The starting design was a 116-residue nanobody placed against a DUF3572 domain-containing protein from Alphaproteobacteria. Every structure and binding verdict here came from computation, not experiment.

Target: MDREKAEITALRALAYLAGNEKNLDRMMRETGIDPRDLATTGDSGEILAGILDFLLGHEDMLIDFCEHEKMDALTPARARRLLPGAPMEDY

Starting design: EVQLVESGGGLVQPGRSLTLSCAASGFTFPPSLMGWYRQAPGKQRELVAAIVNNLIIYADSVKGRFTISRDNAKNSIYLQMNSLRPEDTALYYCAALEEGTAQYYWGQGTQVTVSS

Predicted complex (target, then binder):
Amino acid sequence: MDREKAEITALRALAYLAGNEKNLDRMMRETGIDPRDLATTGDSGEILAGILDFLLGHEDMLIDFCEHEKMDALTPARARRLLPGAPMEDY
Amino acid sequence: EVQLVESGGGLVQPGRSLTLSCAASGFTFPPSLMGWYRQAPGKQRELVAAIVNNLIIYADSVKGRFTISRDNAKNSIYLQMNSLRPEDTALYYCAALEEGTAQYYWGQGTQVTVSS
């Protein structure tokens, strides 16, 4: 997996969240990310990382996302590691 | 078959504007994710802007200068590029996600060159 594929995985996660108004609203409240507000959004890599962090912190949504997207359950965590601010990269 | 066709690239002076177009065909349903990527010489391909289920994301380097839009009737997306800088010089790709699969489609690219 490379950075481009990790970004695509995060965009798929956003599409999944956007398909449920409650999930999208919860993500925006918990992360402070608002993809509709150009003035307050940070770098796209940081935004995409935050979306994956939200999903990875909600196991029931994470499992449902991977099943819906026909994706290996480890793929979102692998993608997160390639985006800005990953915990492993702090070392 | 799925096809993405970019157009509108060219050579322009700094500070000028261009509009890129991407026409999508061959999808059974409108794609839920479409966007623009760019690749400058010697660099990795990077996200410029995306529309994800009516949500919009921009790269920080283009915010306030570029605007992505969609015309669902024509199954097309556009990138309005204002205040162009030499750093925007790149091959610009349209991309789309086929719903229900992992399949991500790319166009052939359209060249944008910003030079005095």

Residues are numbered sequentially along each chain, not by an antibody scheme. The binder lay mainly along one target helix. Its CDR1 residue L33 touched target L11, its CDR2 covered L14 and A15, and its CDR3 met I8 and R12. In the framework, R45 formed a salt bridge with target E4, and K63 hydrogen-bonded to the target backbone at T41 and G42. Each mutant was built on the best design so far, called the current lead.

The first mutant combined I57D and A59H in CDR2, where I57 had rested on target L14 and A59 had grazed S44. The predicted binding outlook was negative. No reliable pose emerged, perhaps because a charged aspartate suited the leucine surface poorly, though either edit could have been responsible.

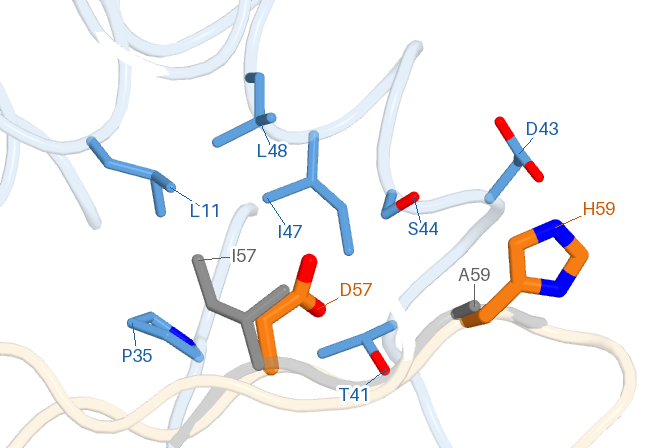
I57D and A59H on the earlier pose near target L11, D43 and S44, with old side chains gray, new ones orange and target residues blue. In every panel, a dashed line is a polar contact in that particular model; only those that persist from model to model count as bonds in the text.

G100Q and Y104W changed CDR3, where G100 had no steady partner and Y104 lay against target I8. With these edits, binding was expected to be poorer. The mutant could not be placed confidently. The larger indole may have fitted badly against I8, but its effect was not isolated.

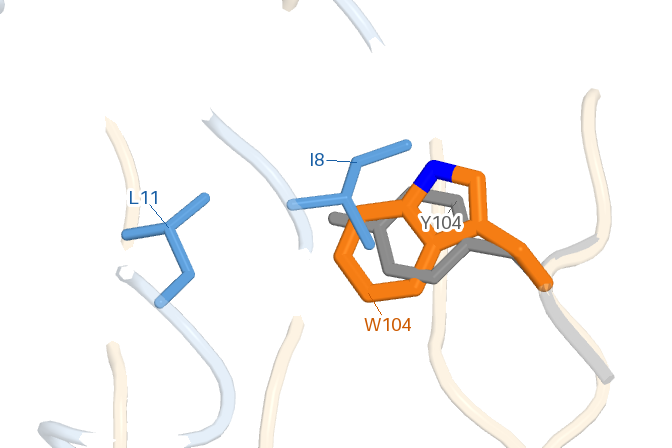
Y104W on the earlier pose, beside target I8 and L11.

L97F replaced a CDR3 leucine that leaned on target R12. Afterward, the binder showed a loss in predicted affinity relative to the current lead. Its pose became uncertain, suggesting that a rigid ring fitted this spot less well than leucine.

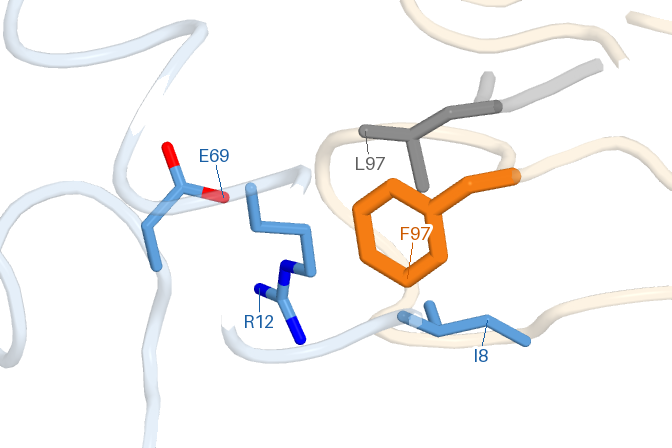
L97F with target I8, R12 and E69.

N53Y altered a CDR2 asparagine that hydrogen-bonded to the backbone of target A15. In modelled binding, this mutant far outperformed the current lead and replaced it. Tyrosine traded the bond for packing against target A15, A18 and G19, whose small size probably let the ring lie close to the helix. Elsewhere, binder L33 gained contact with target R12, binder Y37 met I8, and the backbone of binder A102 hydrogen-bonded to R12.

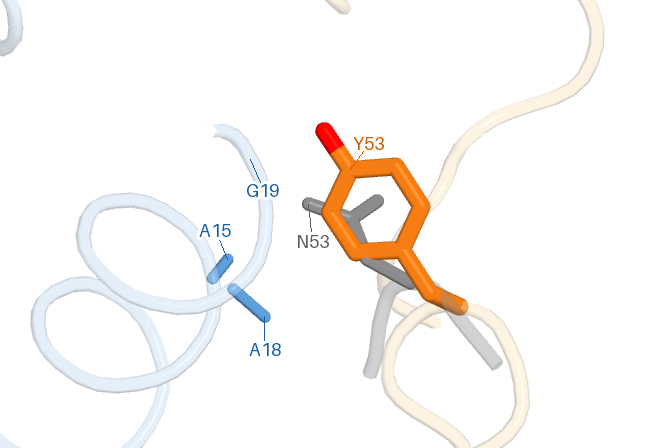
N53Y with target A15, A18 and G19.

With Y53 carried forward, the next mutant added A50V and G100M. Binder A50 had sat against target L11, while G100 had brushed K70. The computed binding outlook was strongly negative. Both new residues kept those contacts, but binder L33 lost target R12, Y37 lost I8, and L47 lost its backbone hydrogen bond to E7. Valine's extra bulk may have nudged the surfaces apart.

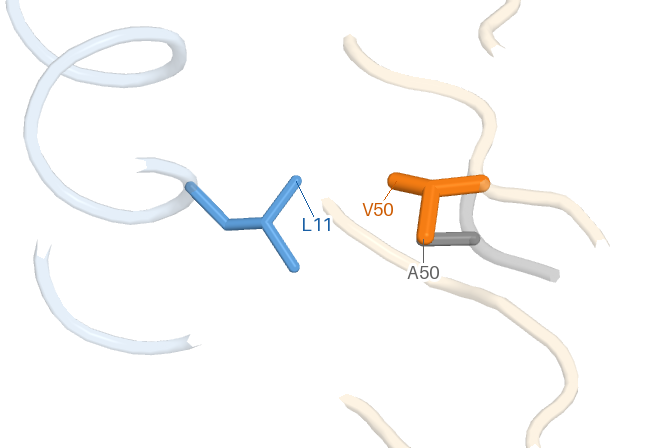
A50V beside target L11.

L33V and A102Y came together. Binder L33 had touched target L11 and R12, and A102 had met E69 besides bonding to R12. Once these edits were made, predicted binding was poorer. Y102 kept its contacts and added packing and a hydrogen bond with target H68, but V33 only skimmed L11 and A15. Shortening the leucine plausibly cost more than the tyrosine supplied.

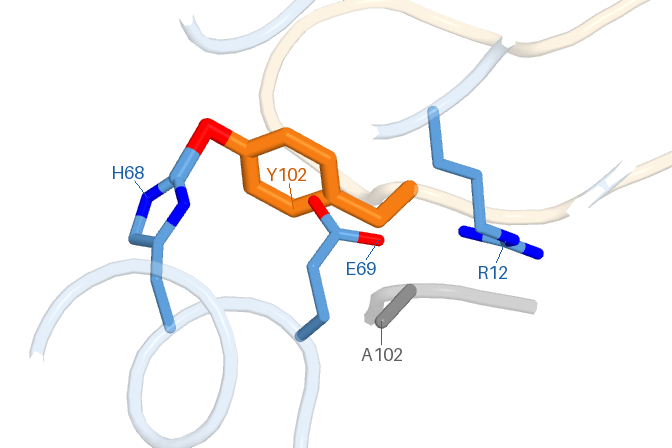
A102Y with target R12, H68 and E69.

Y53E and Y58N replaced two CDR2 tyrosines. Y53 had covered target A15, A18 and G19, while Y58 had touched A39 and made a backbone hydrogen bond to S44. The binder lost modelled affinity relative to the current lead. E53 found no steady partner, and N58 only grazed target L38 and S44. Binder I57 gained target L14 as L55 lost it, and contacts to R12 and E7 also slipped. The polar replacements probably could not reproduce the rings' packing.

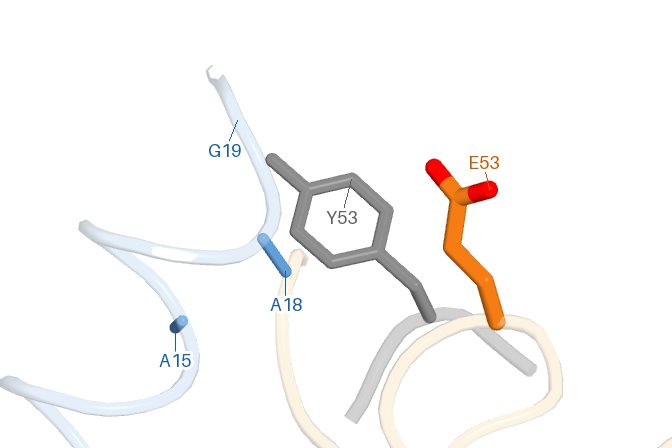
Y53E with target A15, A18 and G19.

A102V and Q103E changed neighbors in CDR3. A102 had engaged target R12 and E69, whereas Q103 had no lasting contact. This pair was predicted to underperform the current lead. V102 kept E69 but lost the bond to R12, and E103 stayed free. Binder L33 also lost target R12, and K63 its bond to G42. The branched valine may have shifted the loop backbone.

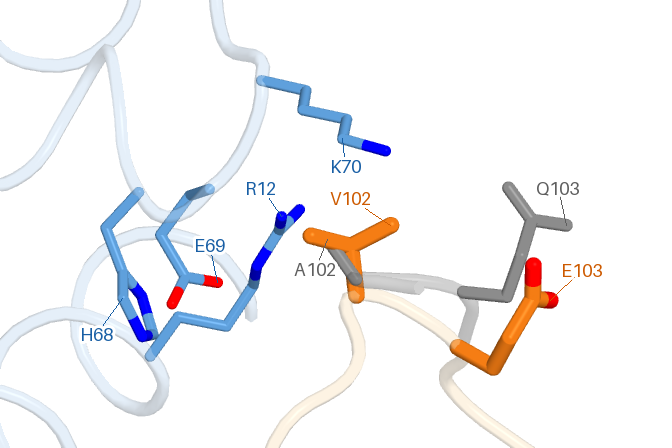
A102V and Q103E with target R12, H68, E69 and K70.

Another mutant paired Q103E with G100V, at the glycine that lightly touched target K70. Its predicted binding outlook was positive, and it became the current lead with both edits. V100 still only brushed K70 and E103 had no steady partner, so the contacts did not explain the gain.

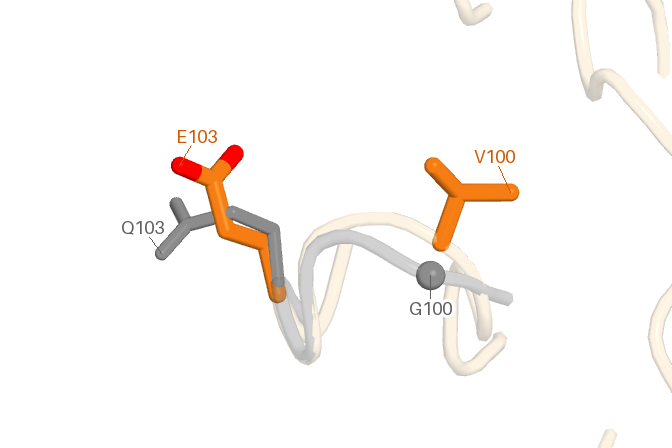
G100V and Q103E, with no target residue close enough to draw.

V52W and I57S followed in CDR2. V52 had nestled against target L14 and A15, while I57 now only skimmed L11, L14 and S44. With these edits, binding was expected to be far poorer. The pose changed: W52 met target L38, S44 and L48 and bonded to the L38 backbone, while S57 lay against L11 and R12. Tryptophan was probably too large for the valine's place.

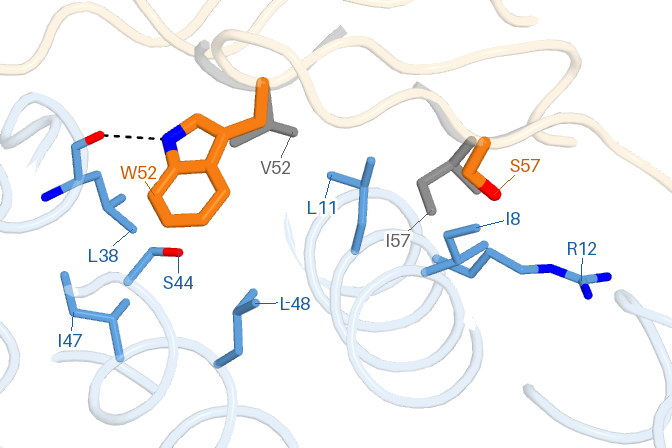
V52W and I57S near target L11, R12, L38 and L48, with the old binder laid onto the new pose.

A102P replaced the alanine that bonded to target R12 and now touched both E69 and K70. After this edit, computed affinity fell below that of the current lead. Proline retained only E69, and binder L33 lost R12 too. Its ring may have pulled the backbone out of hydrogen-bonding position.

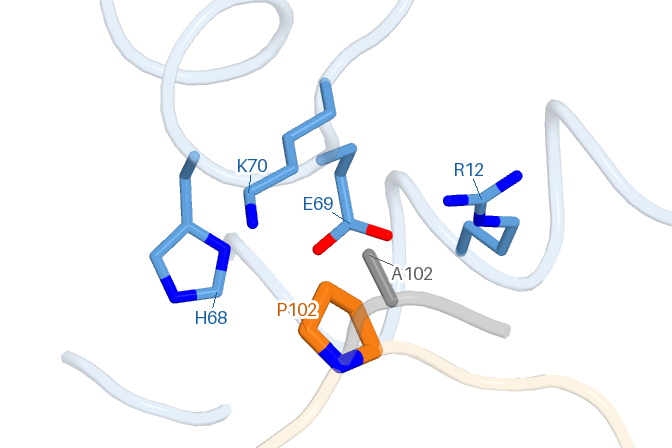
A102P with target R12, H68, E69 and K70.

I57F enlarged the residue loosely touching target L11, L14 and S44. In predicted binding it roughly matched the current lead, and it was not kept. F57 reached target L38, S44 and L48, and binder D60 gained packing and a hydrogen bond with S44. The added contacts did not explain the tie.

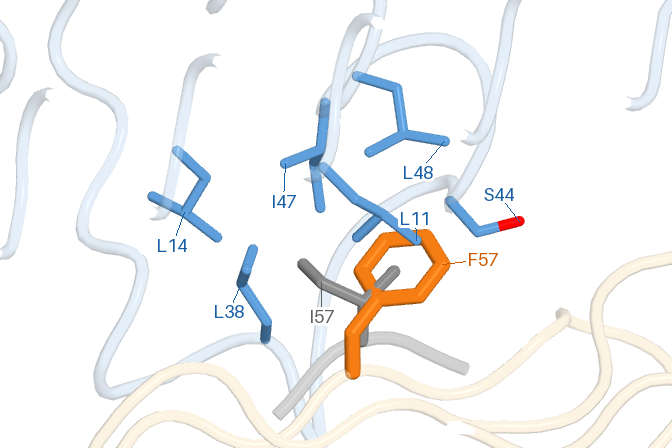
I57F with target L11, L14, L38, S44 and L48.

L97W returned to the leucine resting on target R12. The modelled binding outlook was negative. Tryptophan still touched R12, and binder L55 gained target L24, but A102 lost its hold on R12 and E69, and Y37 lost I8. As with phenylalanine, an aromatic ring here seemed to disturb the surrounding fit.

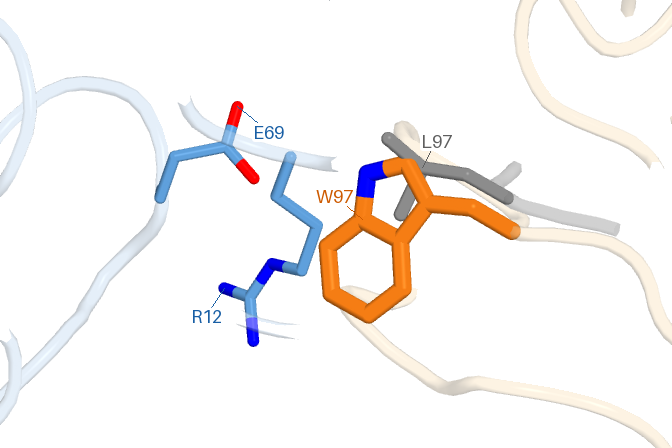
L97W with target R12 and E69.

S32N and L55F edited CDR1 and CDR2. S32 had grazed target A15, and L55 had lain against L14, P35 and R36. With both edits, binding was predicted to be better, and this mutant became the current lead. N32 had no steady contact, while F55 kept L14 and P35 and exchanged R36 for L24. Fuller coverage of that hydrophobic patch was a plausible cause, though neither edit was tested alone.

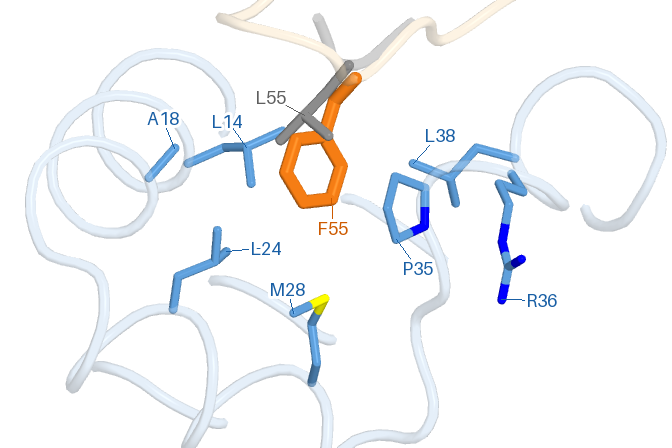
L55F with target L14, L24, P35 and R36.

L33N and Y58E replaced the leucine spanning target L11, R12 and A15 and the tyrosine on target A39. The binder then showed a large loss in predicted affinity. No dependable pose was found, possibly because polar groups had replaced two packing surfaces at once.

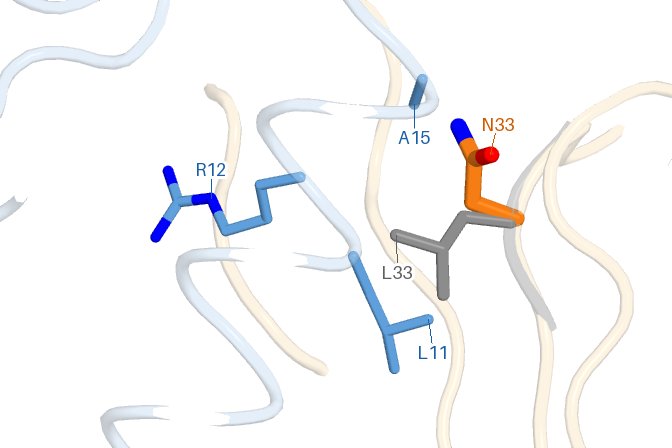
L33N on the earlier pose, beside target L11, R12 and A15.

A50W and F55W enlarged the alanine on target L11 and the phenylalanine on L14, L24 and P35. This mutant was computed to underperform the current lead by a wide margin. It adopted another pose, with W50 on target A15 and A18 and W55 on L11. Together with the mutant containing A50V, this suggested little spare room at position 50.

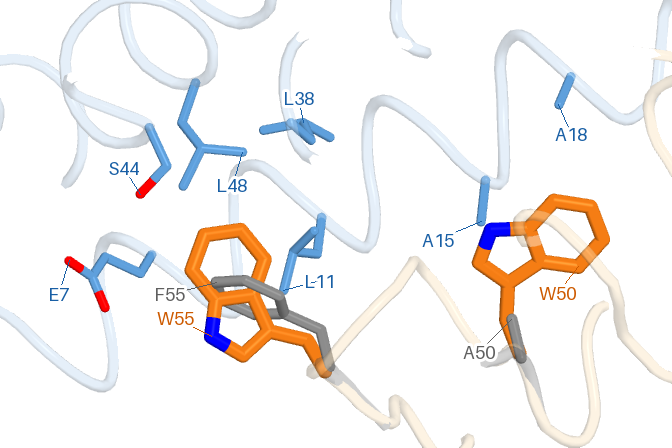
F55W and A50W near target L11, A15 and A18, with the old binder laid onto the new pose.

The best design overall carried S32N, N53Y, L55F, G100V and Q103E. It had a confidently modelled interface and was predicted to bind far better than the start.

Final design: EVQLVESGGGLVQPGRSLTLSCAASGFTFPPNLMGWYRQAPGKQRELVAAIVYNFIIYADSVKGRFTISRDNAKNSIYLQMNSLRPEDTALYYCAALEEVTAEYYWGQGTQVTVSS

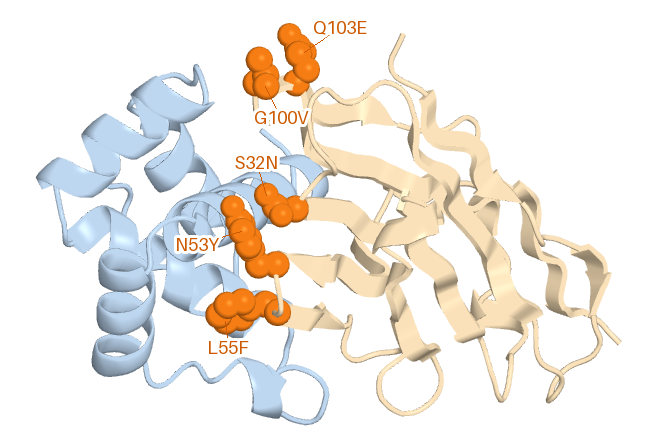
The whole final complex, with the target pale blue, the binder pale orange and side chains that differ from the start as orange spheres.

For this target, the predictions favored closely fitted, largely nonpolar packing along the helix from I8 to G19. The clearest preference was tyrosine at binder position 53, over target A15, A18 and G19. Phenylalanine at 55 appeared to suit target L14, L24 and P35, although it arrived in a pair, as did V100 and E103. Around these, the favored binder kept leucines at 33 and 97, small side chains at 50 and 52, tyrosine at 58, and alanine at 102 with its backbone bond to target R12. Binder Y37, Y104 and W106 covered target I8, while R45, L47 and K63 supplied polar anchors.

The predictions disfavored aromatic rings at 97 and proline at 102. Paired edits also argued, less directly, against extra bulk at 50 or 52, a shorter side chain at 33, and small polar or acidic replacements at 53, 57 and 58. New contacts alone did not ensure a predicted gain, especially when they came at the cost of existing ones around target L11 and R12.